Biochemist: The target is bacterial holo-[acyl-carrier-protein] synthase: MIDIRRIEKTLARHGERFTNRCFTEVERARSDRRAARAASYAKRFAAKEACSKALGTGLSHGVFWRDMGVVNLPGGKPTMQLSGGAATRLQQMTPAGMVCAIHLTITDDYPMAQAFVIIEALARS

The starting antibody Fv is: VH: QVQLQQSGPRLVRPSQTLSLTCAISGDSIDPLLGAWSWIRQSPSRGLEWLGRTKLLFGPTNDYAVSVKSRITVNPDTSRNQFTLQLNSVTPEDTALYYCARFHLALPEDDIWGQGTLVTVSS VL: QSALTQPASVSGSPGQSITISCTGTSSDIGGYDDVSWYQQHPDKAPKVLLYEVSKRPSGVSSRFSGSKSGNTASLTISGLQAEDQADYHCSSPASGNQLVFGGGTKLTVL

Structure prediction before any mutation:
């Protein structure tokens, strides 16, 4: 959970230095087109934190902000796309013979944004 | 412009608690991604990170293994400052103490205080 | 002792290039691409010189470059100048939510 007003302040202060560093191109493209731009960034930022906790690393140990990207499936359902150190960590924690699925829920009710992430191991089919 | 201003005693006796304060001006203590940190420097040890407090998703603290049993770092949002408490000091804790804001996403935006030389001696 | 190993001192003449090493383990430098370098002049606080191994903040000369191979990071200063005489420190994140520094290297410009 994060206060959107903290994201507003950061965006006003650091602009593209913050967004380029912390968000993927997909996330920026989607957030920059929304009237509630700061809320869109806040939900995605909360999603990265929740994902890093689900990976068991936090935002350290080679897991960087841009390695955990929120993407939307057809129909608008959000999920996480992992790359770099985040993807490596997911592979390391996946039991042999299994694959992991990531489930993401994001919401906001101003001034708060919230995300929940669950990582589930499934048998290969 | 963000500045960090340190205060606290320059002489502490062995077995006492070293307490330092870092006051923040030009910004609030709770900017997104601030890691509000204490670092010390001595000729024998060089720079040594002691600990940090982060307020991004609620308060969380990380402490250096070497001092974890003796250190507390506390944010004070109402006074826009953060503090170091290091218990049971010995002469080995004599050092130049810095507070700093390390930025978790913008590492080039480090801000350091002026430094406080603390001597631990009887 | 510091967690990262740097040479205690290095020296060079104006115009030369020098390299300062910073050696850690797989639990810090080897496990992260987040090495920082700091320049510290006498009686001054350290100032970030490089971050994320090789990236320069705005205003830092391109004479400063960084690299990493395995558990060793390197700072290279080309075209050495008198004002480069300072202490240089490396740092890295480390496992267990730690931040570790090198012991520091004193650069003398001859």
């Amino acid at each position: 959970m994060i206060d959107i007003r903290r994201i507003e302040k950061t965006l006003a202060r650091h602009g593209e230095r913050f967004t380029n560093r912390c968000f993927t191109e997909v996330e920026r493209a989607r957030s920059d087109r929304r009237a509630a731009r700061a809320a869109s960034y806040a939900k995605r930022f909360a999603a990265k934190e929740a994902c890093s906790k689900a990976l068991g690393t936090g935002l350290s140990h080679g897991v960087f902000w841009r390695d955990m990207g929120v993407v939307n499936l057809p129909g608008g359902k959000p999920t996480m796309q992992l790359s770099g150190g985040a993807a490596t960590r997911l592979q390391q924690m996946t039991p042999a013979g299994m694959v992991c699925a990531i489930h993401l829920t994001i919401t906001d009710d101003y001034p708060m944004a919230q995300a929940f992430v669950i990582i589930e191991a499934l048998a290969r089919s | 412009q963000v500045q960090l201003q340190q205060s606290g005693p320059r002489l502490v006796r062995p077995s006492q608690t070293l307490s330092l304060t870092c006051a923040i001006s030009g910004d609030s203590i709770d900017p997104l991604l601030g890691a509000w940190s204490w670092i010390r420097q001595s000729p024998s040890r060089g720079l040594e990170w002691l600990g940090r407090t982060k307020l991004l998703f609620g308060p969380t603290n990380d402490y250096a293994v070497s001092v974890k049993s003796r250190i507390t770092v506390n944010p004070d949002t109402s006074r826009n400052q953060f503090t170091l408490q290091l218990n049971s000091v010995t002469p080995e804790d004599t050092a130049l103490y810095y507070c700093a804001r390390f930025h978790l996403a913008l590492p080039e935006d480090d801000i350091w205080g002026q430094g406080t030389l603390v001597t631990v001696s009887s | 002792q510091s967690a990262l190993t740097q040479p205690a001192s290095v020296s060079g003449s104006p115009g030369q290039s020098i390299t300062i090493s910073c050696t850690g383990t797989s639990s810090d430098i080897g496990g992260y691409d987040d090495v920082s370098w700091y320049q510290q002049h006498p009686d001054k606080a350290p100032k970030v010189l490089l971050y994320e191994v090789s990236k320069r903040p705005s205003g830092v000369s391109s004479r400063f470059s960084g690299s990493k191979s395995g558990n060793t990071a390197s700072l290279t200063i080309s075209g050495l100048q008198a004002e480069d005489q300072a202490d240089y420190h490396c740092s890295s994140p480390a496992s267990g939510n730690q931040l570790v520094f090198g012991g520091g290297t004193k650069l003398t410009v001859l």

What is the site like?

Structural biologist: It combines hydrophobic residues, including Phe18, Phe45 and Trp65, with arginines 6, 13, 17 and 21 and a loop spanning Thr57 to Phe64. All structures and shifts in binding here are computed, not measured. Numbering is sequential along each chain; antibody residues carry VH or VL, and the rest are the target's.

Biochemist: What does VH p.Pro31Ala/p.Leu56Ile do?

Structural biologist: VH Pro31 grazes Arg6; VH Leu56 meets Phe45 and Trp65, and its backbone hydrogen-bonds to Arg6. The modelled interaction gets stronger, making this the working design. VH Ile56 keeps Arg6 and Phe45 but loses Trp65, so the contacts leave the gain unexplained.

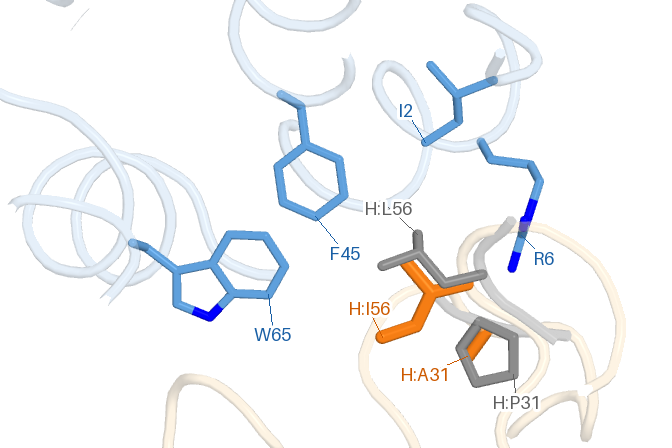
VH p.Pro31Ala/p.Leu56Ile near Arg6, Phe45 and Trp65, with old side chains gray, new ones orange and target residues blue. In every panel, a dashed line is a polar contact in that particular model; the text follows the consensus of the predictions, so the two can differ.

Biochemist: And VH p.Asp27Ser/p.Phe57Met?

Structural biologist: VH Asp27 forms a salt bridge with Arg13, while VH Phe57 lies against Ile2, Phe45 and Glu49. The pair is predicted to be neutral and is not kept. The bridge goes, and VH Met57 meets Met1, Ala46 and Glu49, perhaps substituting for the ring.

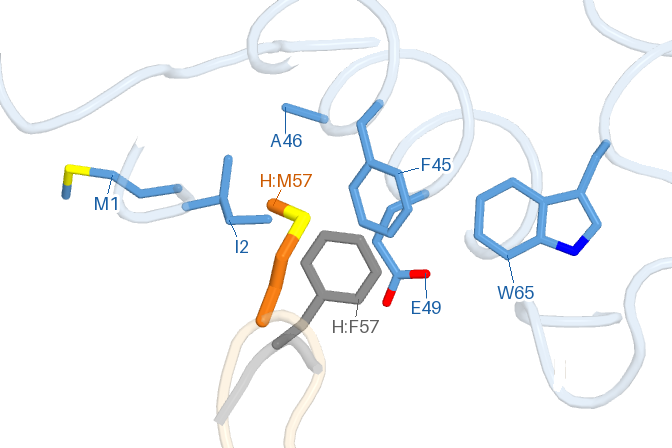
VH p.Phe57Met beside Met1, Phe45 and Glu49.

Biochemist: What about VH p.Leu106Val/VL p.Asp34Gly?

Structural biologist: VH Leu106 touches His14 and Arg17; VL Asp34 touches Phe64. The modelled interaction weakens. Valine keeps both partners while glycine has none, so the VL change may be responsible.

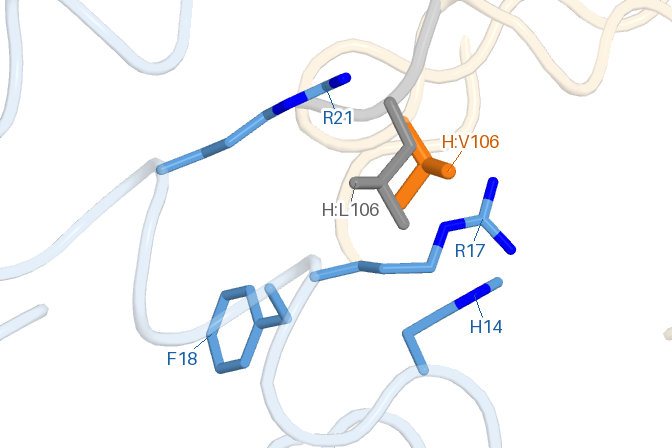
VH p.Leu106Val near His14 and Arg17.

Biochemist: VH p.Leu55Ile/VL p.Ser95Met?

Structural biologist: VH Leu55 bonds to Arg6 through its backbone; VL Ser95 has no stable contact. Predicted binding holds level, and the working design stays. Contacts are unchanged, plausibly because a backbone bond needs no particular side chain.

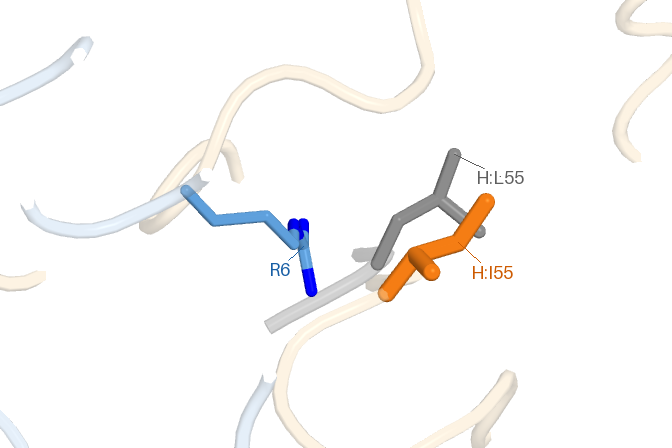
VH p.Leu55Ile beside Arg6.

Biochemist: How does VH p.Ala105Asp/VL p.Gly31His fare?

Structural biologist: The VH Ala105 backbone bonds to Arg21, and VL Gly31 lacks a steady partner. This variant is predicted to be strongly deleterious. No reliable bound arrangement emerges, so contacts cannot tell us why.

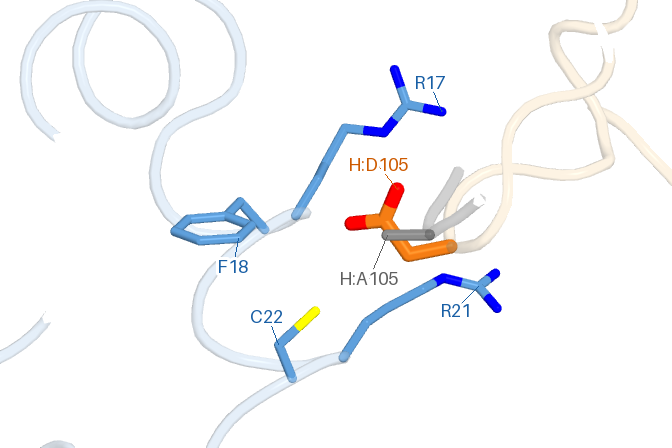
VH p.Ala105Asp with Phe18, Arg21 and Cys22.

Biochemist: And VH p.Asp30Trp/p.Leu33Ala?

Structural biologist: The VH Asp30 backbone bonds to Arg6, and VH Leu33 rests against Phe18 and Phe45. The modelled interaction gets weaker. Tryptophan preserves the bond, but alanine reaches neither ring, suggesting a cost in hydrophobic packing.

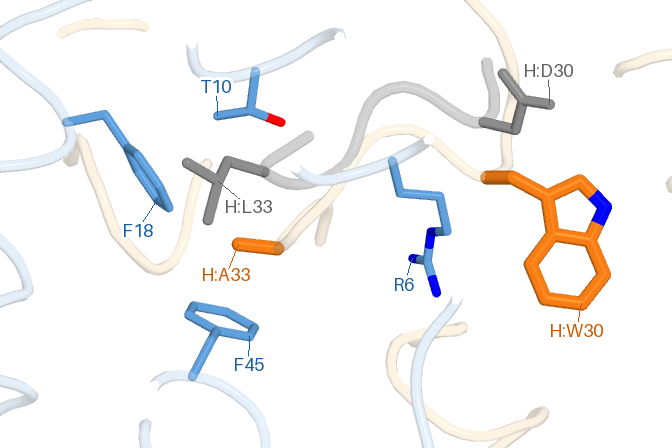
VH p.Asp30Trp/p.Leu33Ala near Arg6, Phe18 and Phe45.

Biochemist: What about VH p.Leu32Ile/p.Ile56Pro?

Structural biologist: VH Leu32 contacts Ile2, Thr10 and Phe45; VH Ile56 engages Arg6 and Phe45. The computed interaction becomes much weaker. VH Ile32 touches more residues, but proline loses Phe45 and the Arg6 bond, possibly by constraining the backbone.

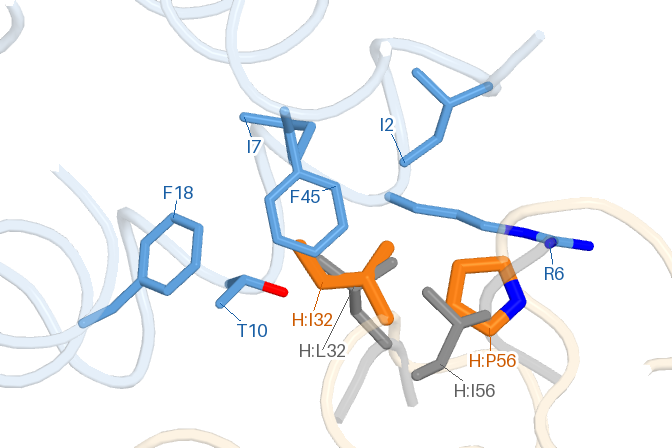
VH p.Leu32Ile/p.Ile56Pro among Ile2, Arg6 and Phe45.

Biochemist: VH p.Ala31Ile/p.Leu55Phe?

Structural biologist: VH Ala31 brushes Arg6, which bonds to the VH Leu55 backbone. The prediction is neutral, and neither change is kept. The bond survives and VH Ile31 only skims Arg6 and Arg13, so both side chains seem peripheral.

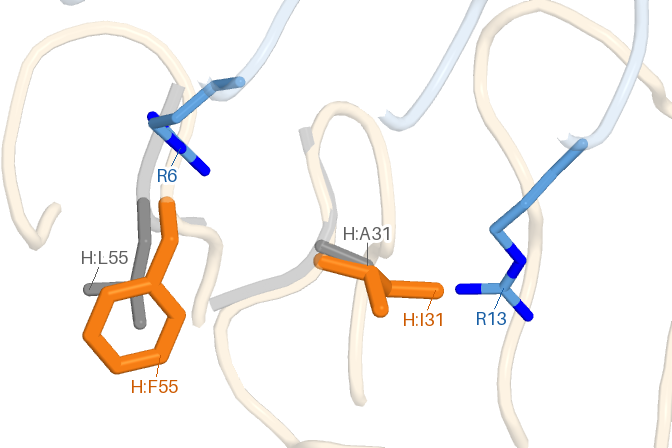
VH p.Ala31Ile/p.Leu55Phe near Arg6 and Arg13.

Biochemist: What happens with VH p.Asp30Trp/VL p.Tyr32Ser?

Structural biologist: VH Asp30 has its Arg6 bond, and VL Tyr32 touches Gly62. Modelled binding is about the same, so the working design stands. Tryptophan adds packing against Arg6, while serine loses contact. This tolerance points to VH p.Leu33Ala as the earlier liability.

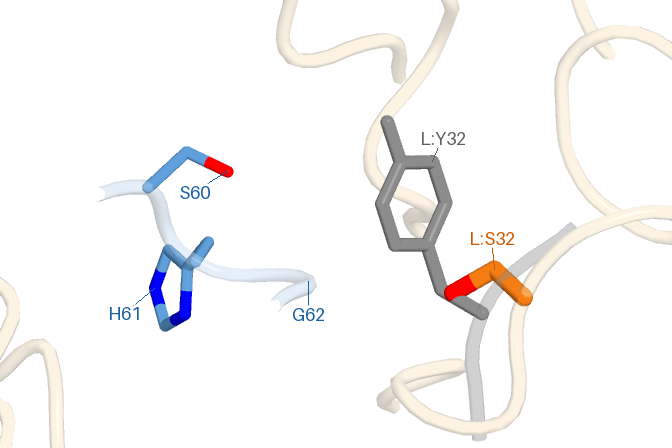
VL p.Tyr32Ser beside His61 and Gly62.

Biochemist: And VH p.Ile56Tyr/p.Pro107Trp?

Structural biologist: VH Ile56 leans on Phe45, and VH Pro107 on Arg21. The pair is predicted to be deleterious. Tyrosine loses Phe45, tryptophan meets His61 and Gly62 instead of Arg21, and the salt bridge from VL Glu52 to Arg21 breaks. Either change could be responsible.

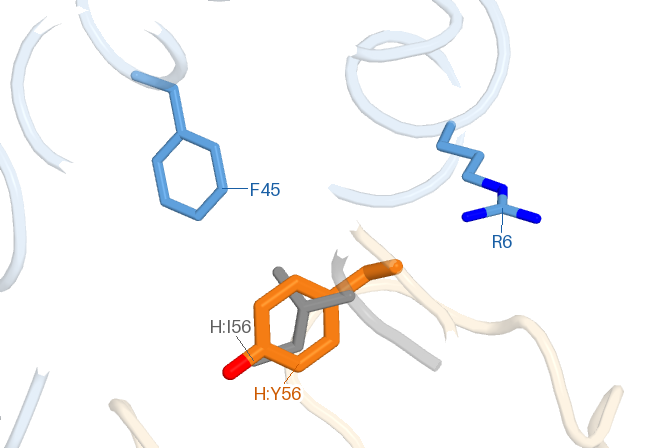
VH p.Ile56Tyr near Arg6 and Phe45.

Biochemist: What about VH p.His103Asp/p.Asp110Ala?

Structural biologist: VH His103 just reaches His14; VH Asp110 has no lasting contact. The modelled interaction strengthens, and both changes carry forward. VH Asp103 merely grazes His61, but VH Ile56 gains Trp65, VH Phe57 gains Leu59 and VL Glu52 gains Val63, suggesting an indirect effect on fit.

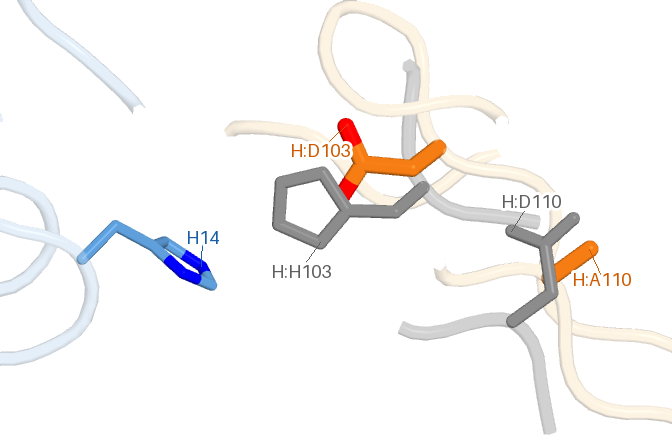
VH p.His103Asp/p.Asp110Ala with His14.

Biochemist: VH p.Asp27Phe/p.Leu106Asp?

Structural biologist: VH Asp27 pairs with Arg13, and VH Leu106 sits against His14, Arg17 and Arg21. The predicted effect is severely deleterious. Phenylalanine touches Arg13 without a salt bridge. VH Asp106 bridges to Arg17 but loses its other partners, and neighbouring backbone bonds to Arg21 and Trp65 vanish. Charge pairing apparently cannot replace nonpolar bulk here.

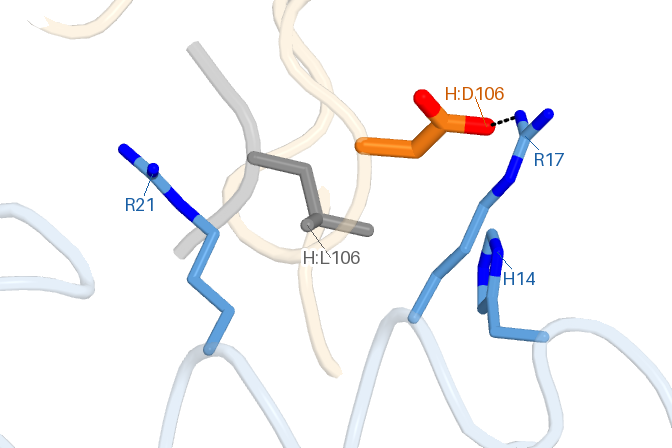
VH p.Leu106Asp among His14, Arg17 and Arg21.

Biochemist: How about VH p.Phe57Tyr/p.Ala105Thr?

Structural biologist: VH Phe57 contacts Ile2, Phe45, Glu49 and Leu59; VH Ala105 bonds to Arg21. The modelled interaction gets weaker. Tyrosine loses Ile2 but hydrogen-bonds to Trp65 and the Phe45 backbone, while threonine presses against Arg21, Cys22 and Trp65. VH Leu104 loses its Trp65 bond, perhaps through crowding.

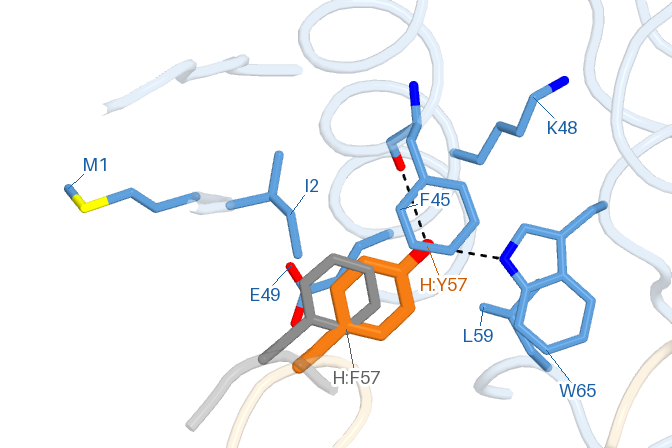
VH p.Phe57Tyr near Phe45, Glu49 and Trp65.

Biochemist: And VH p.Leu104Gln/p.Leu106Tyr?

Structural biologist: The VH Leu104 backbone bonds to Trp65; VH Leu106 meets His14, Arg17 and Arg21. This variant is predicted to be deleterious. Glutamine adds a backbone bond to Gly62, and tyrosine bonds to the Phe18 backbone. Losing His14 and the VL Glu52 bridge may outweigh those gains.

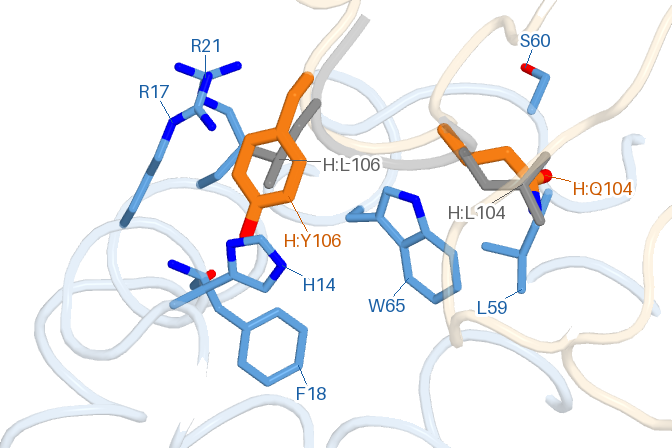
VH p.Leu104Gln/p.Leu106Tyr with His14, Phe18 and Trp65.

Biochemist: What does VH p.Leu106Phe/VL p.Asp34Thr do?

Structural biologist: VH Leu106 has those same partners, and VL Asp34 now hydrogen-bonds to His61. The pair is predicted to be beneficial and joins the working design. Phenylalanine keeps leucine's contacts and adds Phe18, while threonine trades His61 for Val63. Better packing at either position could explain it.

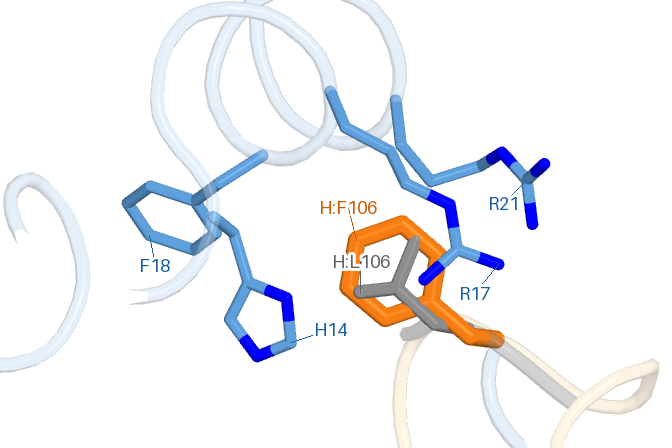
VH p.Leu106Phe among His14, Arg17, Phe18 and Arg21.

Biochemist: And VH p.Phe106Tyr/VL p.Tyr51Phe?

Structural biologist: VH Phe106 nestles among His14, Arg17, Phe18 and Arg21; the framework's VL Tyr51 brushes Arg21. The modelled interaction weakens. VL Phe51 still brushes Arg21, and VH Tyr106 bonds to the Arg17 and Phe18 backbones. His14 and the VL Glu52 bridge are again lost, suggesting that the hydroxyl displaces the ring.

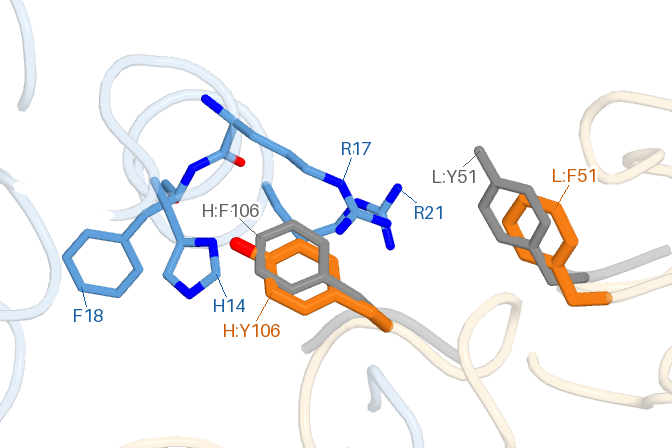
VH p.Phe106Tyr/VL p.Tyr51Phe near Arg17, Phe18 and Arg21.

Biochemist: Which design ranks highest overall?

Structural biologist: The one combining VH p.Pro31Ala/p.Leu56Ile/p.His103Asp/p.Leu106Phe/p.Asp110Ala with VL p.Asp34Thr, whose modelled interaction is far stronger than the starting design's: VH: QVQLQQSGPRLVRPSQTLSLTCAISGDSIDALLGAWSWIRQSPSRGLEWLGRTKLIFGPTNDYAVSVKSRITVNPDTSRNQFTLQLNSVTPEDTALYYCARFDLAFPEDAIWGQGTLVTVSS VL: QSALTQPASVSGSPGQSITISCTGTSSDIGGYDTVSWYQQHPDKAPKVLLYEVSKRPSGVSSRFSGSKSGNTASLTISGLQAEDQADYHCSSPASGNQLVFGGGTKLTVL

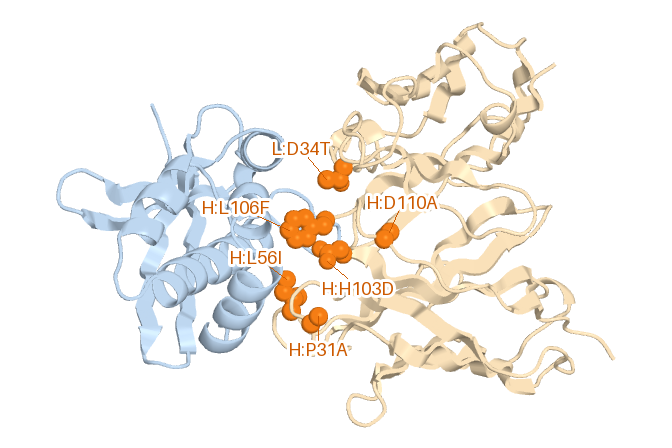
The whole complex, with the target pale blue, the antibody pale orange and changed side chains as orange spheres.

Biochemist: So what does this target want from a binder?

Structural biologist: The predictions favor nonpolar side chains around Phe18 and Phe45: leucines at VH 32 and 33, isoleucine at VH 56, and phenylalanines at VH 57 and 106. Around them, acidic VH Glu108, VH Asp109 and VL Glu52 pair with Arg17 or Arg21. Backbone bonds hold Arg6, Arg21 and Trp65, with side-chain freedom at VH 30 and 55 but an apparent preference for small alanine at VH 105.

Because changes come in pairs, individual blame is tentative. Still, the predictions argue against shortening VH 33, placing proline or tyrosine at VH 56, adding a hydroxyl to the ring at VH 57 or 106, and putting aspartate at VH 106. New polar bonds seem a poor trade when they disturb the existing fit.